# Mutating a minibinder against a Frankia carrier domain

The target is a carrier domain-containing protein from unclassified Frankia.

Target sequence: MSGDAGRIGASRIEPADVRAVVTVFVGEYGTVPPGGVPQEALLSDLDVDSLGLVDLLTLLEREFGVEVPDERIAGISSVADLIDEVVAVSLPGGAHGPGRGDDERSPLS

Starting minibinder: SIVEEIKKAYIEAFVAIRKILLAKKSLKEAVEELKKVKEDIEKSIEIIKKLLEEYKNSNEGEEIEKFLNQFIDMHEAIDKLIKRYEEEIANQ

The two are predicted to dock like this:
């Protein structure tokens, strides 16, 4: 097995893995429904206030070895938002943000 | 836009709180810094309430109200944390 076949999947963060960590966090903080936290649940409905989100985000970044950019934080209100941000920053290229539409660096090359 | 400026202010407050908590400062130092952020949040709430009155019948009004609620939530959360730290200091 001498291939340089991608090791990309070896460190890939799956949505279910993030959801599981969120479920454990919420369970120590408050009440968790059977089957874990729903992806569409608002963090506020799970009793995760703004400071709870600080702690939860810090835990997720440490657990998964990622760093969520500051400008993405204001858009996090649901479990799904949180999962999406952690997964997005884990992908090769880190493809998100509005800069992709800019004319100065995309199509003229 | 006015909504983007409000959003920036929210992110700045969130990041400021996070930096205070991660710095592993003494409880007394953390309380002092958290109180300054709380004052900034209070000023932001006053400004956003005035903007909401001005814009409540506009397309932006609904989103301004959503951010006002987020700032109020943050204010309540930081106030509870400060009180908890002050109790811990008093019990030392």
């Amino acid at each position: 097995m001498s291939g340089d076949a991608g090791r990309i999947g070896a460190s890939r963060i799956e949505p279910a893995d993030v959801r599981a960590v969120v479920t454990v966090f919420v369970g120590e903080y408050g009440t968790v429904p059977p089957g874990g936290v729903p992806q569409e649940a608002l963090l506020s409905d799970l009793d995760v206030d703004s400071l709870g989100l600080v702690d939860l985000l810090t835990l997720l970044e440490r657990e998964f070895g990622v760093e969520v950019p500051d400008e993405r934080i204001a858009g996090i209100s649901s479990v799904a938002d949180l999962i999406d941000e952690v997964v997005a920053v884990s992908l090769p290229g880190g493809a998100h943000g509005p800069g992709r539409g800019d004319d100065e660096r995309s199509p003229l090359s | 836009s006015i909504v983007e400026e409000i959003k920036k202010a929210y992110i700045e407050a969130f990041v400021a709180i996070r930096k205070i908590l991660l710095a592993k400062k003494s409880l007394k130092e953390a309380v002092e810094e958290l109180k300054k952020v709380k004052e900034d949040i209070e000023k932001s709430i006053e400004i956003i309430k005035k903007l909401l009155e001005e814009y409540k019948n506009s397309n932006e009004g609904e989103e301004i109200e959503k951010f006002l609620n987020q700032f109020i939530d943050m204010h309540e959360a930081i106030d509870k944390l400060i009180k908890r730290y002050e109790e811990e200091i008093a019990n030392q």

All structures and binding outcomes here come from computed predictions, not from measurements.

## 1. Candidate V15A

Per the model, V15A moves binding downward relative to the template, the best design so far and the parent of each new candidate. Binder V15, on helix 1, rests against target D70. Alanine keeps that contact, and binder R18 gains a hydrogen bond to the backbone of target V68, but the smaller side chain probably covers less surface. V15 stays.

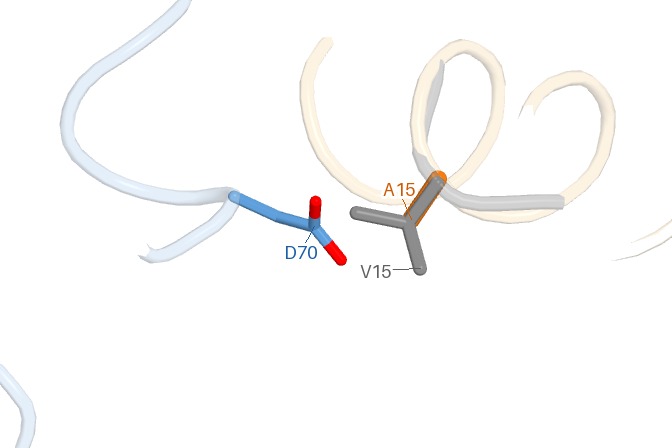
V15A near target D70, with the old binder laid onto the new pose; close-ups show old side chains in gray, new ones in orange and target residues in blue. Each close-up shows one of several predicted models, with close polar atoms joined by dashes; the text counts only contacts that most of the models share.

## 2. Candidate I11V with A77V

Let's talk about I11V with A77V. The pair is predicted to hurt binding badly. In the template, binder I11 on helix 1 lies against target D70, E71 and A74, while binder A77 on helix 3 meets target D49 and L51. The candidate cannot be placed reliably, so we cannot tell whether shrinking one side chain or enlarging the other is responsible. Both mutations are dropped.

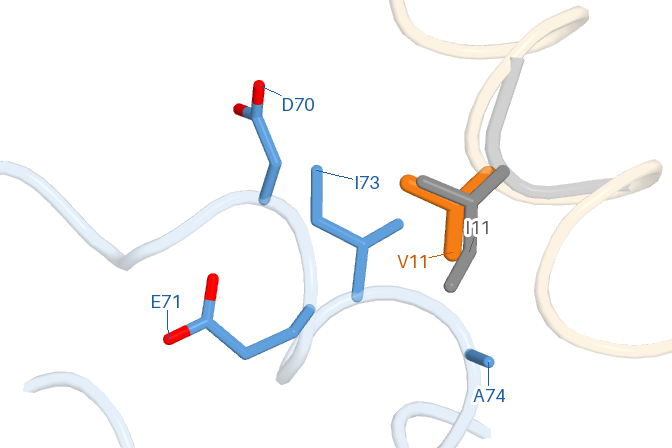
I11V with target D70, E71, I73 and A74.

## 3. Candidate D73F

In simulations of the complex, D73F is predicted to bind far less favorably than the template. Binder D73, on helix 3, hydrogen-bonds to both the backbone and the side chain of target S50. Phenylalanine cannot make these bonds and adds a bulky ring, which may explain why no trustworthy binding arrangement emerges. D73 stays.

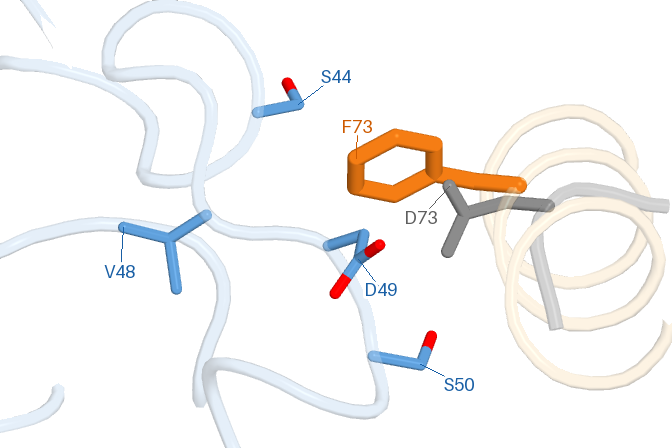
D73F with target S44, V48, D49 and S50.

## 4. Candidate M74Y

With M74Y, modelled binding falls. Methionine and tyrosine at this helix 3 position both touch target S50, so the contacts alone do not explain the loss. A flexible methionine may simply fit here better than a rigid ring. The template is unchanged.

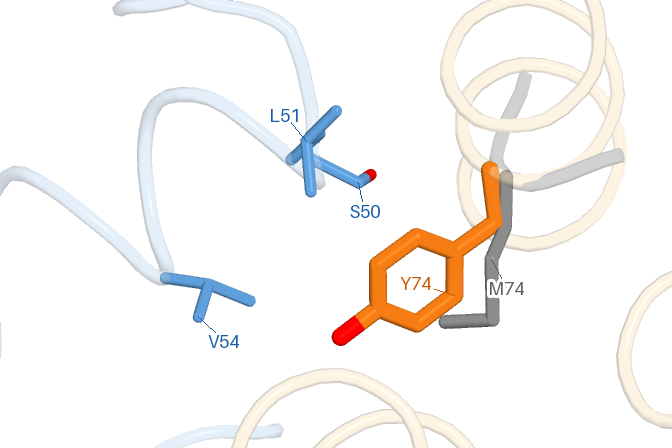
M74Y with target S50, L51 and V54.

## 5. Candidate L21Q

Consider L21Q, which is predicted to hurt binding. Binder L21, on helix 1, just grazes target V54. Glutamine brushes target L51, V54 and D55 without gaining a firm contact, and its polar amide is probably a poor match for the greasy leucine and valine. It is not kept.

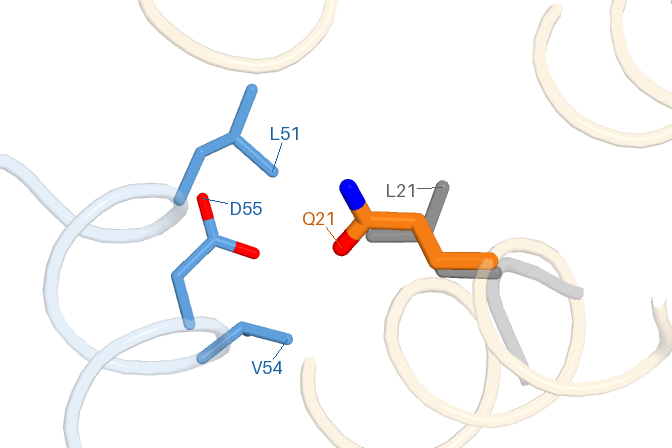
L21Q near target L51, V54 and D55, with the old binder laid onto the new pose.

## 6. Candidate I17L

The I17L candidate is predicted to bind more favorably than the template. Isoleucine on helix 1 contacts target L51; leucine keeps that contact and also reaches target V54, against which binder L21 now settles too. The two side chains are the same size, but leucine branches farther from the backbone, which seems to suit this hydrophobic patch. I17L joins the template.

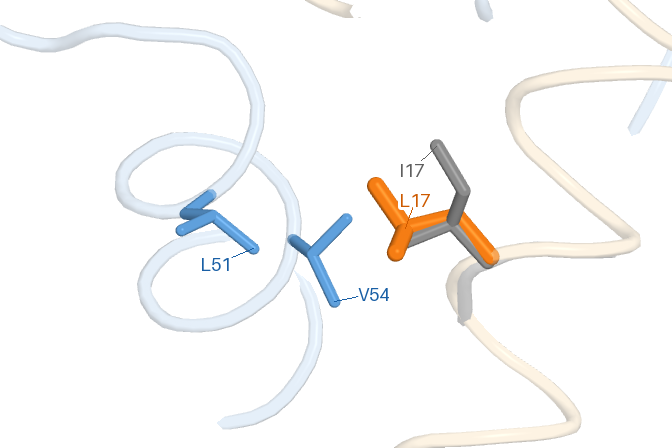
I17L with target L51 and V54.

## 7. Candidate F14L with R18K

Per the model, F14L with R18K sends binding sharply downward. Binder F14 sits against the hydrophobic target residues L53, V54 and I73. Binder R18, also on helix 1, leans on target V54, hydrogen-bonds to T58 and forms a salt bridge with E61.

Leucine offers less surface than phenylalanine, and lysine keeps the charge but lacks arginine's broad hydrogen-bonding head. With no dependable structure for the candidate, either could be responsible. Neither is kept.

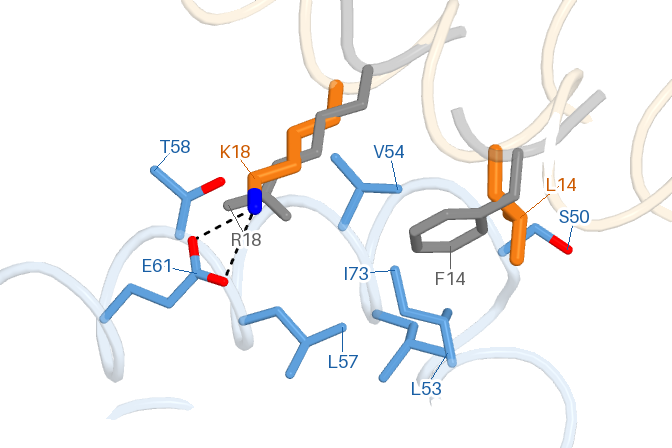
F14L and R18K with target S50, L53, V54, L57, T58, E61 and I73.

## 8. Candidate L22I

Let's look at L22I. It leaves predicted binding about the same. Either side chain at this helix 1 position only skims target T58, so a change in branching probably has little to act on. The template keeps L22.

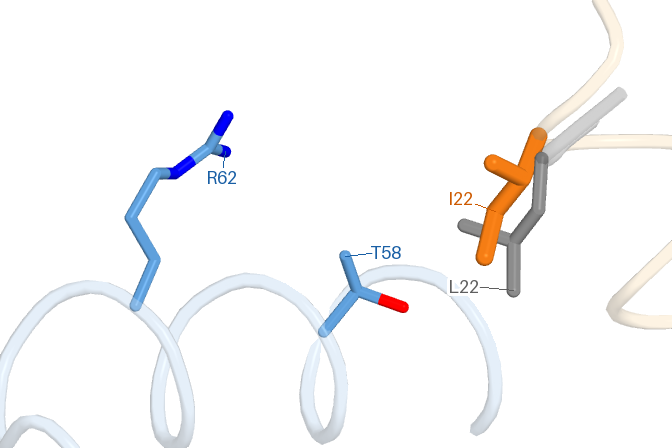
L22I with target T58 and R62.

## 9. Candidate I11L with F14R

From simulations of the complex, I11L with F14R is expected to bind far less favorably than the template. Leucine reshapes the side chain that meets target D70, E71 and A74, while arginine brings a charge to the position facing target L53, V54 and I73. Burying that charge is a plausible cost, but the candidate's placement is uncertain and the mutations are not separated. Both are discarded.

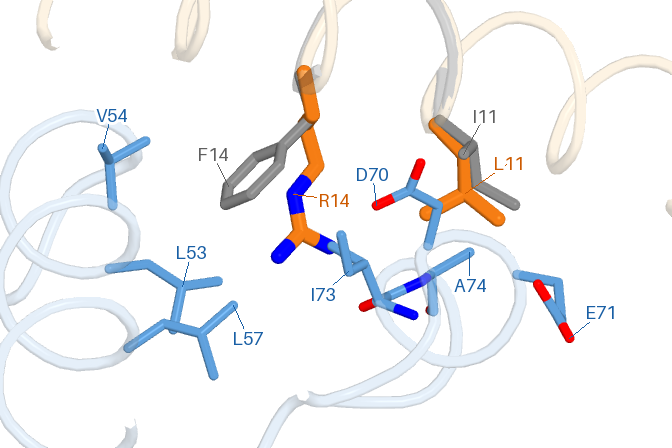
I11L and F14R, laid onto the template's pose, with target L53, V54, L57, D70, E71, I73 and A74.

## 10. Candidate F71L

Modelled binding moves upward with F71L. Neither residue at this helix 3 position makes lasting contact with the target, yet binder F14 now also reaches target L57. The effect appears indirect: a smaller side chain may let the binder's helices settle differently. F71L is carried forward.

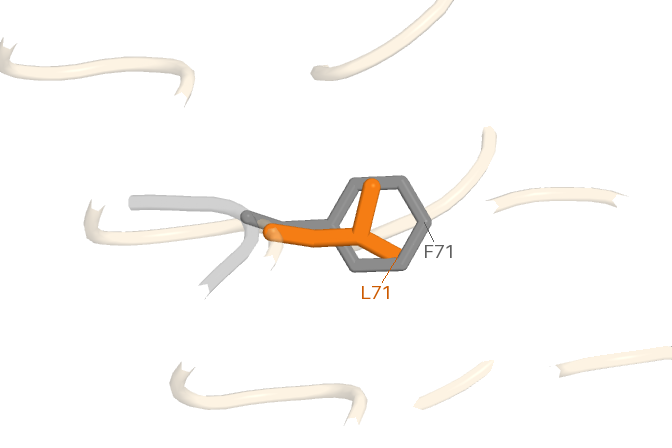
F71L, with no target residue close enough to draw.

## 11. Candidate L21V with Q70K

Take L21V with Q70K. Together they are predicted to help binding. On helix 1, valine trades leucine's contact with target V54 for glancing touches on target L51, V54 and D55. On helix 3, lysine retains glutamine's hydrogen bond to target S77 and adds another to the backbone of target I76, both in a loop.

Elsewhere, binder D73 comes against target D49, and the backbone of binder M74 hydrogen-bonds to target S50. Lysine's long reach is an attractive explanation, but neither mutation is tested alone. Both enter the template.

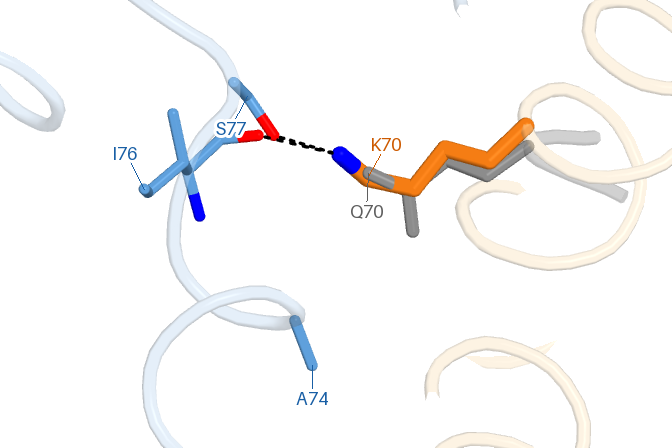
Q70K with target A74, I76 and S77.

## 12. Candidate Y10V

The Y10V candidate is predicted to bind less favorably than the template. Valine on helix 1 still touches target A74, as tyrosine does. Binder L17 gains contact with target S50 and binder K70 bonds to the backbone of target A74, but binder M74 loses its backbone hydrogen bond to target S50. Removing the large ring may shift how the binder sits. Y10 stays.

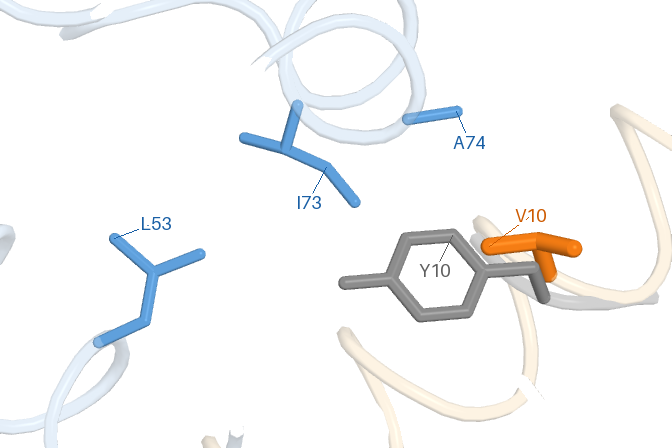
Y10V with target L53, I73 and A74.

## 13. Candidate L51Y with A77S

Per the model, L51Y with A77S moves binding neither clearly up nor down. Binder position 51, on helix 2, has no persistent target contact with either residue. At binder position 77, serine replaces alanine's packing against target D49 with a hydrogen bond to it. That may be an even trade, since polar groups must give up water to pair. Neither mutation is adopted.

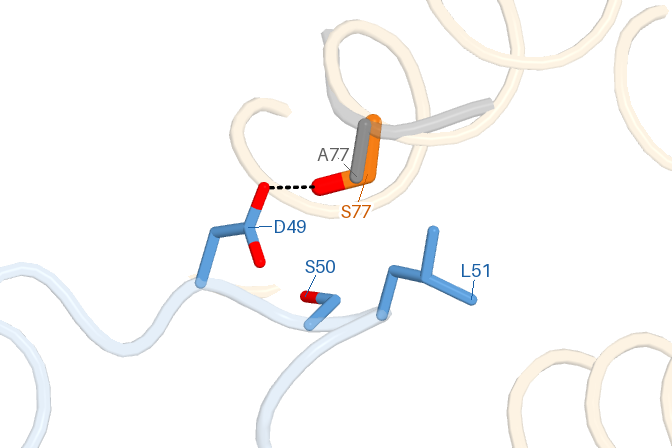
A77S with target D49, S50 and L51.

## 14. Candidate I11V

Let's talk about I11V on its own. It makes little difference to predicted binding. Valine loses contact with target E71 but keeps D70 and A74, suggesting that isoleucine's extra carbon is dispensable. This casts suspicion on A77V in candidate 2, although the template has changed since then. I11 is retained.

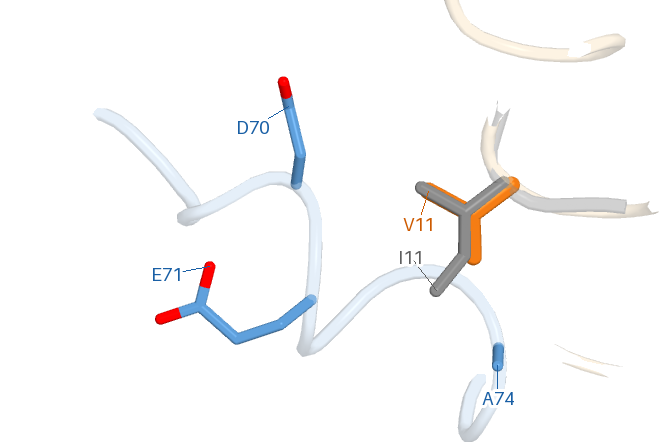
I11V with target D70, E71 and A74.

## 15. Candidate F14L with R84Q

In simulations, F14L with R84Q is predicted to bind far less favorably than the template. Binder F14 spans target L53, V54, L57 and I73, whereas leucine reaches only I73. On helix 3, glutamine gives up arginine's faint touch on target L51.

Binder R18 gains a salt bridge with target D70 but loses its hydrogen bond to target T58, and the binder M74 backbone loses its bond to target S50. An underfilled hydrophobic patch is the likeliest cause, though F14L is not isolated. Both mutations are dropped.

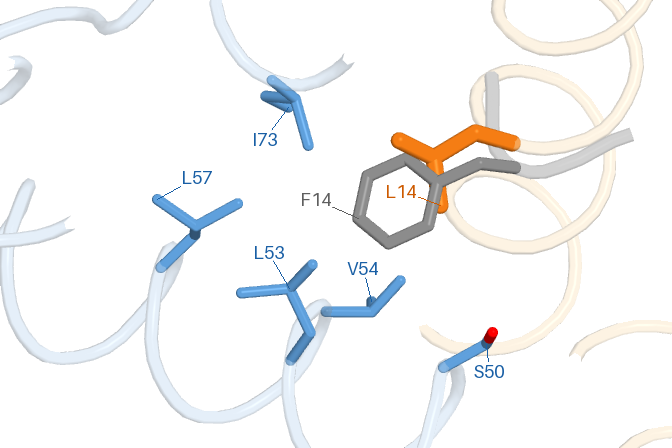
F14L with target S50, L53, V54, L57 and I73.

## 16. Candidate R18P with D73Y

Modelled binding drops steeply with R18P and D73Y. Proline cannot reproduce arginine's bonds to target T58 and E61, and it tends to disrupt helices. Tyrosine removes the carboxylate that bonds to target S50, echoing D73F. The model finds no convincing placement, and either mutation could account for that. The template stands.

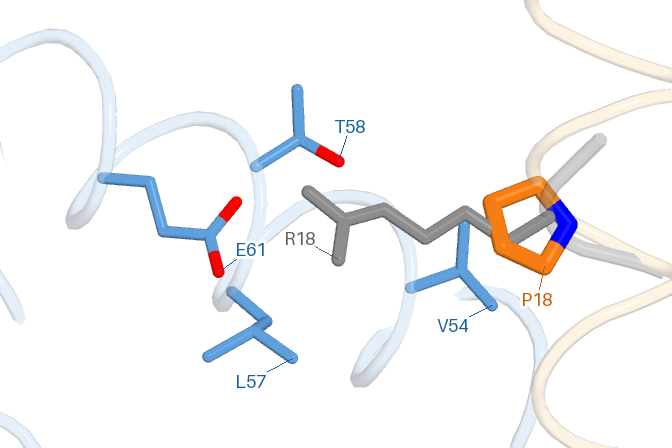
R18P, laid onto the template's pose, with target V54, L57, T58 and E61.

## 17. Candidate D40S

Consider D40S, which leaves predicted binding essentially unchanged. Neither aspartate nor serine at this helix 2 position engages the target consistently, so the lost charge probably matters little to the interface. D40 stays.

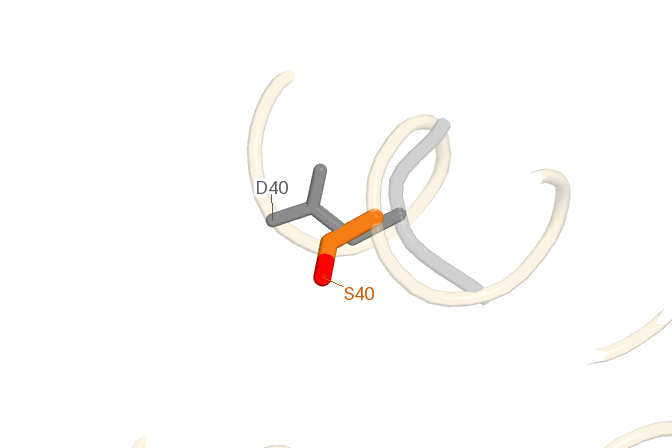
D40S, with no target residue close enough to draw.

## 18. Candidate R18Y

The R18Y candidate is expected, from simulation, to bind less favorably than the template. Tyrosine still lies against target V54, but a neutral hydrogen bond replaces the salt bridge with target E61, and the bond to target T58 disappears. Arginine seems to serve this site by combining a greasy stem with a charged, hydrogen-bonding tip. R18 stays.

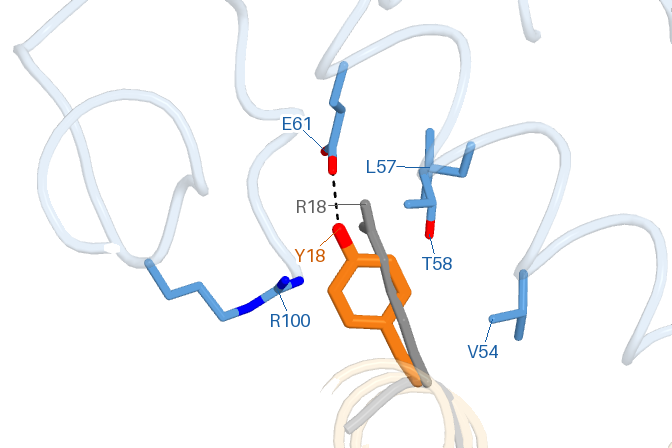
R18Y near target V54, L57, T58, E61 and R100, with the old binder laid onto the new pose.

## 19. Candidate S26P

Per the model, S26P leaves binding about level with the template. This binder position has no stable target contact before or after, and it lies in a loop, where proline is often easier to accommodate than in a helix. The mutation is not adopted.

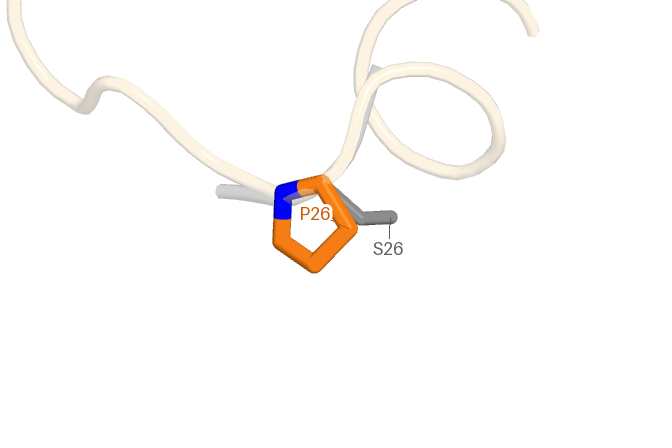
S26P, with no target residue close enough to draw.

## The resulting design

The best design is candidate 11, carrying I17L, L21V, Q70K and F71L. It is predicted to bind far better than the starting minibinder, and its interface is modelled with confidence.

Final sequence: SIVEEIKKAYIEAFVALRKIVLAKKSLKEAVEELKKVKEDIEKSIEIIKKLLEEYKNSNEGEEIEKFLNKLIDMHEAIDKLIKRYEEEIANQ

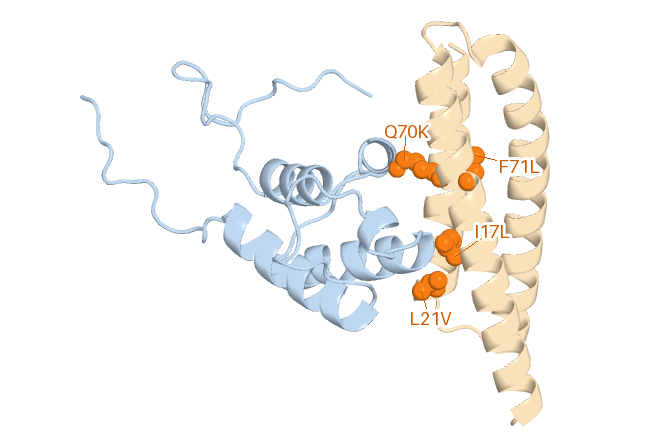
The whole final complex, with the target in pale blue, the binder in pale orange and side chains that differ from the start as orange spheres.

## What this target wants from a binder

The predictions favor hydrophobic packing from helix 1, flanked by well-placed polar bonds. Binder F14 supplies a large aromatic ring against target L53, V54, L57 and I73, and leucine suits binder position 17, beside target V54. Binder R18 links target T58 and E61. Near target D70 and A74, the model prefers binder Y10 and V15 to the smaller replacements tried, while position 11 accepts isoleucine or valine.

On helix 3, the predictions favor aspartate at 73 for hydrogen bonding to target S50, with flexible methionine at 74 and probably a small residue at 77. Lysine at 70, reaching target I76 and S77, is favored in combination with valine at 21. Leucine at 71 appears to help indirectly.

The model argues against aromatic rings at binder positions 18, 73 and 74, and against glutamine at 21. Replacing F14 also looks risky: every such candidate is predicted to bind far worse, though each carries a second mutation. The changes tried at peripheral binder positions 22, 26 and 40 offer no computed gain.